# Shaping a nanobody against HypC

The target is the hydrogenase isoenzymes formation protein HypC from the Asgard group, and the binder is a 119-residue nanobody. All structures and binding effects here are computed, not measured.

Target sequence: MCLAIPGLVCEIISEKRVMVDITGVRREADTSLLEEPLDVGDYVLVHTGFIIQKLDPEQAKEDLKLWDEILSS

Starting design: QVQLVESGGGLVQPGGSLRLSCAASGSISHFVLMGWYRQAPGEQRESVASMLDGGSTYYADSVKGRFTISRDNAKNTVALQMNSLKPEDTAVYYCHAAEIYDDHASKYWGQGTQVTVSS

Structure prediction before any mutation:
Amino acid sequence: MCLAIPGLVCEIISEKRVMVDITGVRREADTSLLEEPLDVGDYVLVHTGFIIQKLDPEQAKEDLKLWDEILSS
Amino acid sequence: QVQLVESGGGLVQPGGSLRLSCAASGSISHFVLMGWYRQAPGEQRESVASMLDGGSTYYADSVKGRFTISRDNAKNTVALQMNSLKPEDTAVYYCHAAEIYDDHASKYWGQGTQVTVSS
Repeated sequence: MCLAIPGLVCEIISEKRVMVDITGVRREADTSLLEEPLDVGDYVLVHTGFIIQKLDPEQAKEDLKLWDEILSS
Repeated sequence: QVQLVESGGGLVQPGGSLRLSCAASGSISHFVLMGWYRQAPGEQRESVASMLDGGSTYYADSVKGRFTISRDNAKNTVALQMNSLKPEDTAVYYCHAAEIYDDHASKYWGQGTQVTVSS
């Protein structure tokens, strides 16, 4: 069980699929678990190819800051 | 099939508190996320609070500091403690859960419980 790294939605592919940039690596993600609409620029959490959470930008920045601190030990 | 049943909604004065509970018909340990959404009349359903299987929590900005999500694995429940309630918190609150197996996912919803904050 792992902490998720926030990703940035960089492209809307279709109603059910988006492209997400996670630390410079882009990958497609399925949106079917969300009830909220997504736009380019939204922060999200991705689990095994599915978006599980839309994040407030300030929450996402805090999470990314935490990840940066963990990795820079 | 997993069923989610909410309880704890009601009418409360501004500044009051309510505790919502969501009971699952089976084990909650395999859900990647459990949480709460709400929907006010004429609005889209919005995420309020969620908890990942690792314990990480996420809150809507509008409820941060006032609401606390928690889980009790022994009772297969997830709860939302709502303090300092405001009229804008008036909505139907839905328990939500998600699981992911291999290359597909399932989501589950409760029937909703009404929370009304009236001055």

Numbering runs sequentially along each chain, without an antibody scheme. At the start, the binder's CDR1 and CDR3 cover the target's Leu33, His47, Phe50 and Ile52. CDR2 lies along the target's Gln53, Leu55 and Gln59, while framework residues and the binder's Lys107 meet the target's Glu35. Each round mutates the working design, the best so far, and is compared with it.

## The hydrophobic face and its rim

Problem: In round 1, which way, if any, do L52M and A98I move binding?

Solution: Upward, by prediction. In CDR2, the binder's Leu52 only grazes the target's Leu45 and Ile52, whereas Met52 settles against both and reaches Ala4. In CDR3, Ala98 touches the target's Leu33, while Ile98 meets its Ile52. Fuller hydrophobic contact plausibly outweighs a lost hydrogen bond from the binder's Lys107 to the target's Ser32 backbone. Neither mutation can be credited alone, and both are kept.

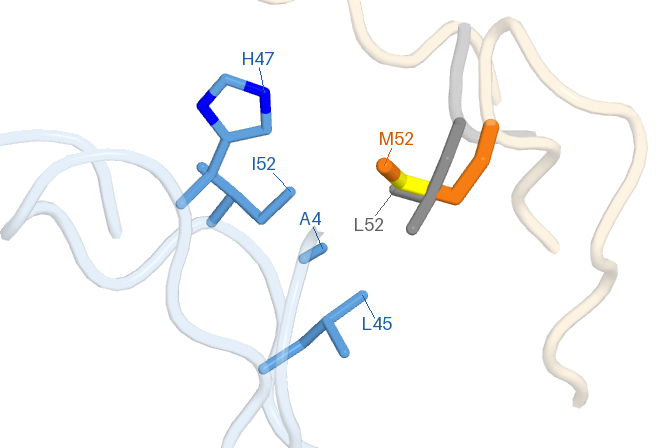
L52M near the target's Ala4, Leu45, His47 and Ile52, with the old side chain gray, the new one orange and target residues blue. In every panel, a dashed line is a polar contact in that particular model; a bond that most other predictions lack is treated as absent in the text.

Problem: In round 2, how does A105G change the interaction?

Solution: It is predicted to strengthen it. The binder's Ala105 rests on the target's Leu33 and Phe50, which glycine hardly reaches, but Lys107 regains its bond to the target's Ser32. Glycine may let CDR3 settle more comfortably. The mutation is kept.

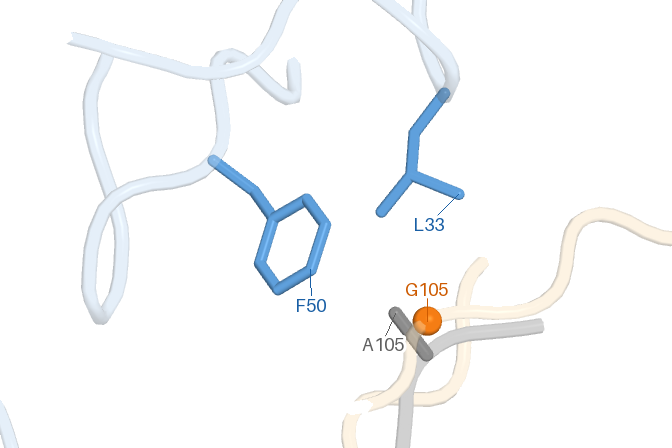
A105G beside the target's Leu33 and Phe50.

## The CDR2 edge

Problem: In round 3, does T57L undermine what the working design does well?

Solution: No, the prediction is that it builds on it. The binder's Thr57 has a backbone hydrogen bond to the target's Gln59, which Leu57 merely brushes. Nearby, the binder's Tyr58 trades the target's Leu45 for Gln53, and Asp61 gains contact and a backbone hydrogen bond with the target's Asp56. The benefit seems indirect, and Leu57 carries forward.

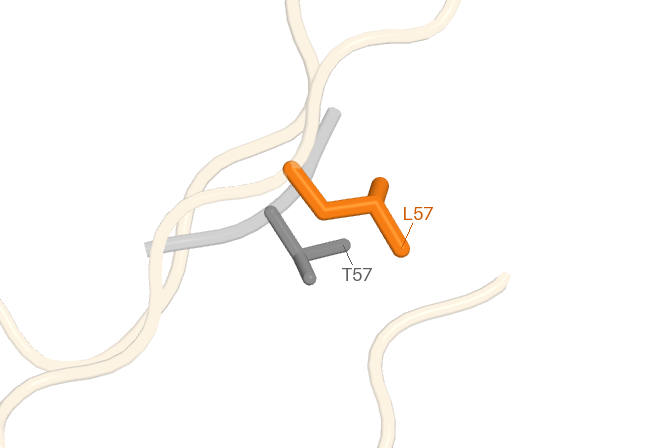
T57L, with no target residue close enough to draw.

Problem: In round 4, do Y58L and S106N strengthen the grip?

Solution: No, the modelled grip is much weaker. Like Tyr58, the binder's Leu58 touches the target's Gln53, Leu55 and Gln59, and CDR3 position 106 stays marginal to the target's Leu33. However, the binder's Ser47, Asp61 and Lys64 lose polar links to the target's Glu36, Glu58 and Glu62, respectively. The tyrosine may help seat the framework, though the pairing obscures the cause. Both are dropped.

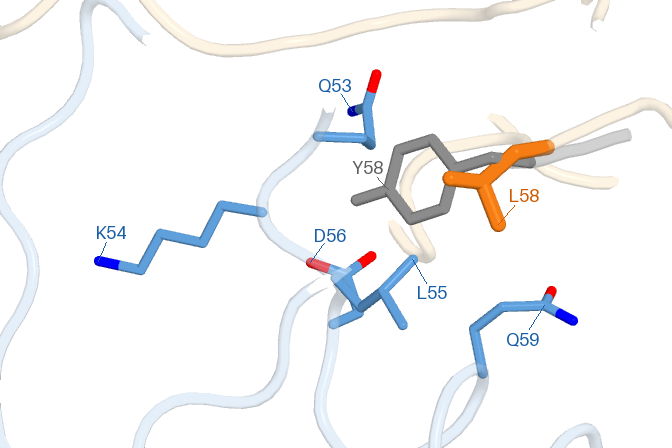
Y58L among the target's Gln53, Leu55 and Gln59.

Problem: In round 5, is the variant with Y58H and D103I better, worse or tied?

Solution: Worse, as computed. The binder's His58 keeps the target's Gln53 and Leu55 and bonds to its Asp56 backbone, but leaves Gln59. CDR3 position 103 skims the target's Phe50 either way. Despite gains elsewhere, the binder's Asp61 loses its hold on the target's Asp56 and Glu58, perhaps because the smaller ring shifts this edge. Neither mutation stays.

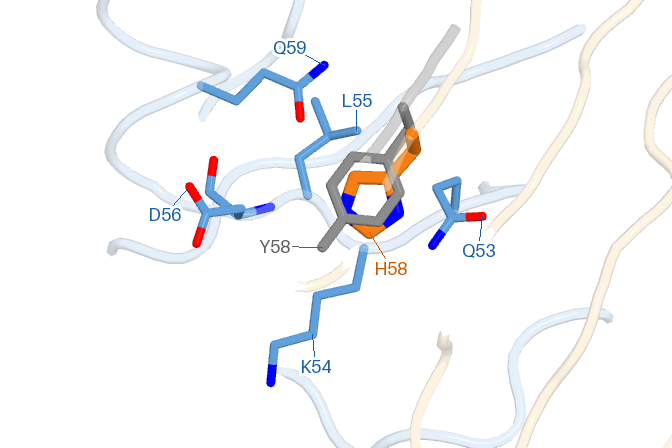
Y58H near the target's Gln53, Leu55, Asp56 and Gln59.

## Around the target's His47, Ile52 and Gln53

Problem: In round 6, can I order I100D without worrying about losing binding?

Solution: No, predicted binding drops sharply. The binder's Ile100, in CDR3, nestles against the target's Leu33, His47 and Phe50. With aspartate, no reliable bound arrangement emerges. Burying a charge in this largely nonpolar patch is probably costly, and Ile100 stays.

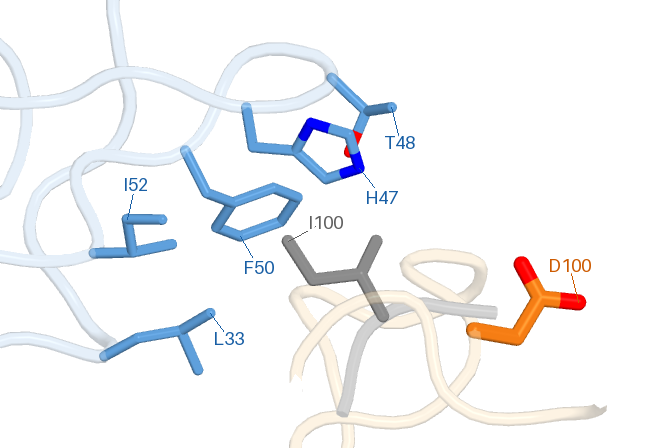
I100D near the target's Leu33, His47 and Phe50.

Problem: In round 7, which way, if any, does V32W move binding?

Solution: Steeply downward, by prediction. Valine and tryptophan at this CDR1 position both touch the target's His47. The binder's Tyr58 gains a hydrogen bond to the target's Asp56, while Asp61 loses one to the target's Glu58. These contacts hardly explain the drop, though bulk may be responsible. Val32 remains.

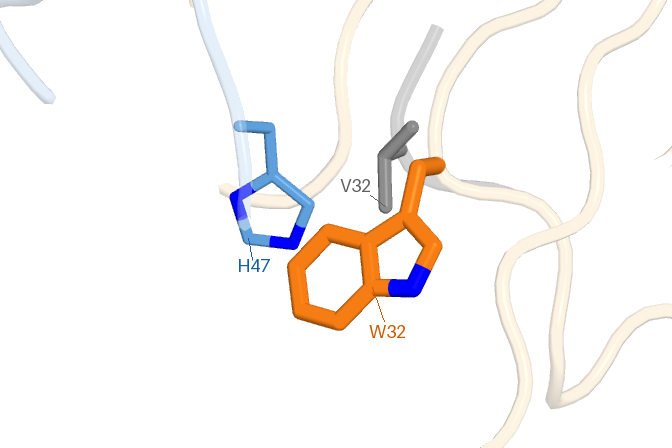
V32W beside the target's His47.

Problem: In round 8, how does S50F change the interaction?

Solution: It is expected to weaken it greatly. The binder's Ser50, in CDR2, hydrogen-bonds to the target's Gln53, which phenylalanine can only lean against. The binder's Tyr37 and Ser47 also lose bonds to the target's Glu36, and Gln44 leaves the target's Pro37. The ring may push the framework away, so Ser50 stays.

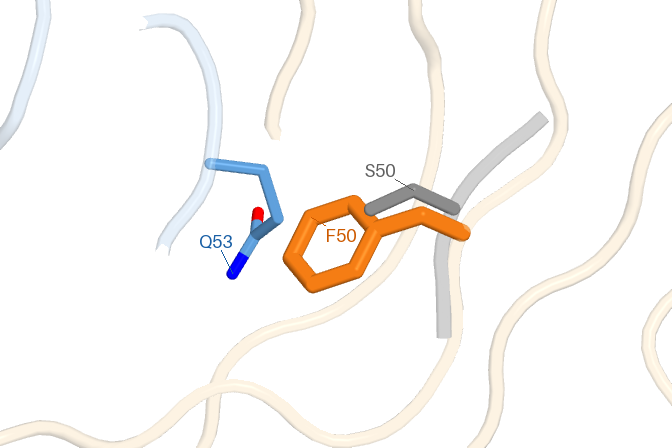
S50F beside the target's Gln53.

Problem: In round 9, do L33E and L57Q undermine what the working design does well?

Solution: Yes, severely, in the prediction. The binder's Leu33, in CDR1, lies against the target's Ile52, while Leu57 only brushes the target's Gln59. The variant cannot be placed with confidence. A charge facing Ile52 is the likelier culprit, but the mutations are not separated. Both are discarded.

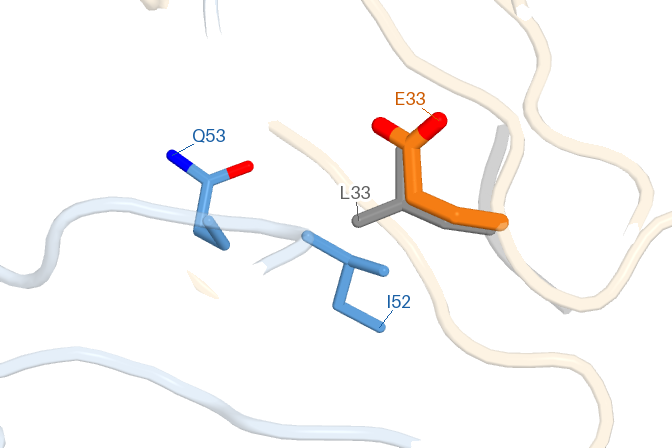
L33E near the target's Ile52 and Gln53.

## Across CDR2 and CDR3

Problem: In round 10, do Y59F and I100T strengthen the grip?

Solution: No, the computed grip is far weaker. Either ring at CDR2 position 59 only skims the target's Gln59. The binder's Thr100 swaps isoleucine's nonpolar contacts for hydrogen bonds to the target's His47 and Thr48, and framework contacts are reshuffled. Those bonds probably cannot replace hydrophobic cover, although Y59F may contribute. Neither is kept.

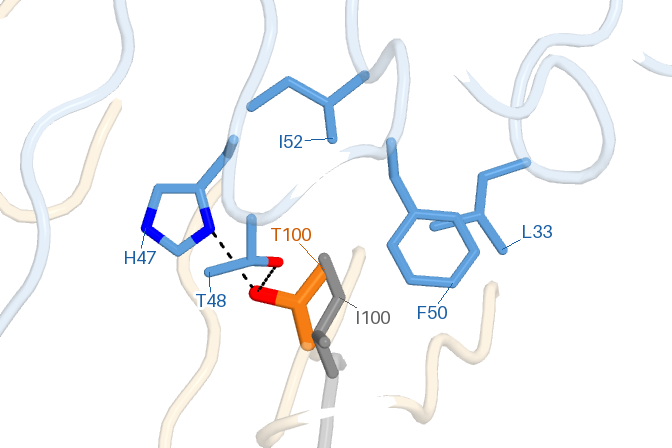
I100T near the target's Leu33, His47, Thr48 and Phe50.

Problem: In round 11, is the Y58I variant better, worse or tied?

Solution: Much worse, as modelled. The binder's Ile58 retains the target's Gln53 and Leu55 but misses Gln59. The binder's Ser47 and Asp61 lose backbone hydrogen bonds to the target's Glu36 and Asp56. This lone mutation suggests that tyrosine's long, flat side chain helps position the framework. Tyr58 stays.

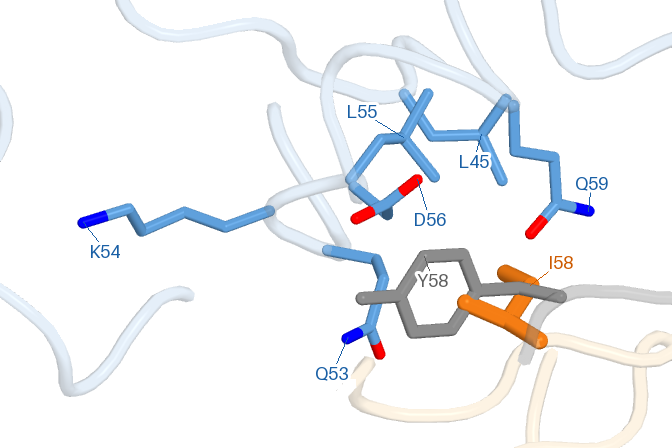
Y58I among the target's Leu45, Gln53, Leu55 and Gln59.

## CDR3 and the target's Leu33 loop

Problem: In round 12, can I order I98F without worrying about losing binding?

Solution: No, binding is expected to fall. Both side chains reach the target's Leu33 and Ile52, and the only loss is between the binder's Gln44 and the target's Pro37. The contacts explain little, but the ring may fit less neatly. Ile98 remains.

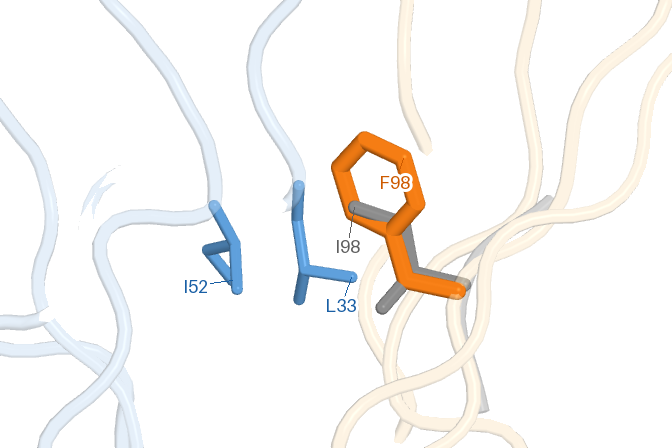
I98F near the target's Leu33 and Ile52.

Problem: In round 13, which way, if any, does D103E move binding?

Solution: Predicted binding stays about where it is. Both acidic side chains make only glancing contact with the target's Phe50, so the extra length probably matters little. The working design keeps Asp103.

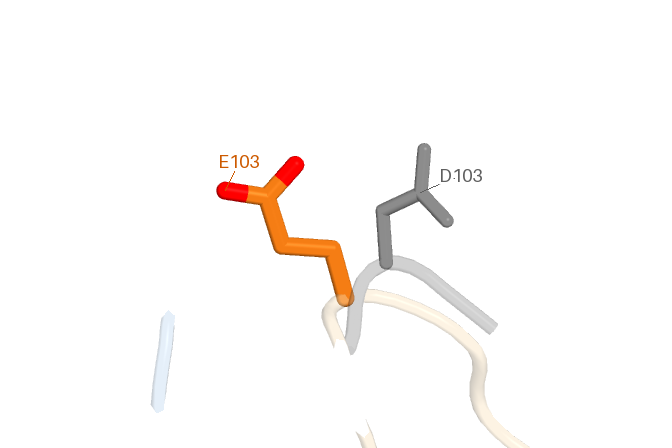
D103E, with no target residue near enough to show.

Problem: In round 14, how does K107S change the interaction?

Solution: It is predicted to weaken it greatly. The binder's Lys107 bonds to the target's Ser32 backbone, lies along its Leu33 and forms a salt bridge with its Glu35. Serine still touches that leucine and bonds to its backbone, but the bridge disappears, as do some framework contacts. Lysine's reach and charge appear to suit this acidic loop, and it stays.

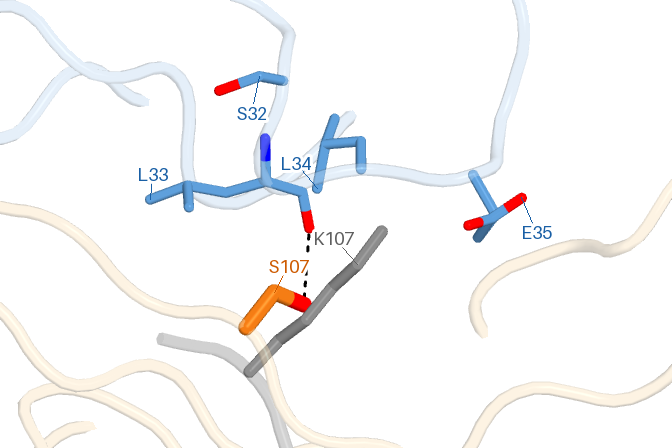
K107S beside the target's Ser32, Leu33, Leu34 and Glu35.

Problem: In round 15, do I100L and G105D undermine what the working design does well?

Solution: Yes, heavily, by computation. No trustworthy complex forms, so the new contacts are unknown. The binder's Asp105 could put a charge beside the target's Leu33 and Phe50, or Leu100 could fit that patch less well than isoleucine. Both are dropped.

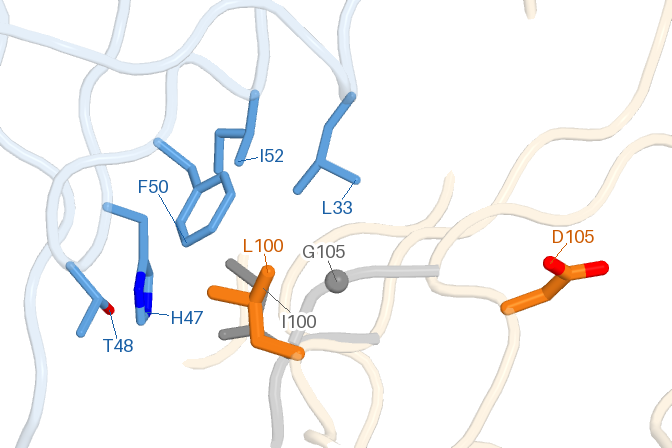
I100L and G105D near the target's Leu33, His47 and Phe50.

Problem: In round 16, do G54R and I98Q strengthen the grip?

Solution: No, the predicted grip is far weaker, and the binder's placement is uncertain. Its Gly54, in CDR2, has no stable target contact, whereas Ile98 covers the target's Leu33 and Ile52. Polar glutamine probably suits those partners poorly, though arginine could also disturb CDR2. Neither is kept.

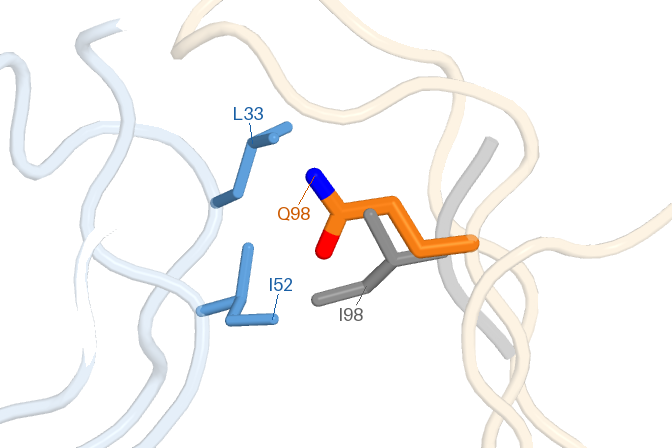
I98Q near the target's Leu33 and Ile52, with the variant laid onto the earlier design's pose.

## The whole interface

The best design comes from round 3 and carries L52M, T57L, A98I and A105G. It is predicted to bind far better than the start, with moderate confidence in the modelled interface.

Final design: QVQLVESGGGLVQPGGSLRLSCAASGSISHFVLMGWYRQAPGEQRESVASMMDGGSLYYADSVKGRFTISRDNAKNTVALQMNSLKPEDTAVYYCHAIEIYDDHGSKYWGQGTQVTVSS

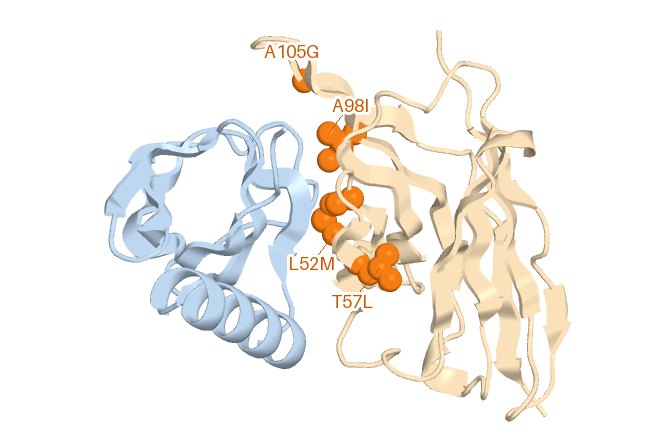
The final complex, with the target pale blue, the binder pale orange and side chains that differ from the start as orange spheres.

The predictions favor nonpolar cover over the target's Leu33, Phe50 and Ile52, supplied by the binder's Ile98, Ile100 and Leu33, with compact Val32 against the target's His47. They also favor Gly105, Leu57 and Met52, the last tested only alongside Ile98.

Around that core, they favor the binder's small, polar Ser50 facing the target's Gln53, Tyr58 across the target's Gln53, Leu55 and Gln59, and long, positive Lys107 reaching the target's Glu35. Framework links to the target's Glu36, Asp56 and Glu58 seem worth preserving. The predictions argue against charged or polar side chains on the hydrophobic patch, bulky rings at binder positions 32, 50 and 98, and smaller replacements for Tyr58 or Lys107.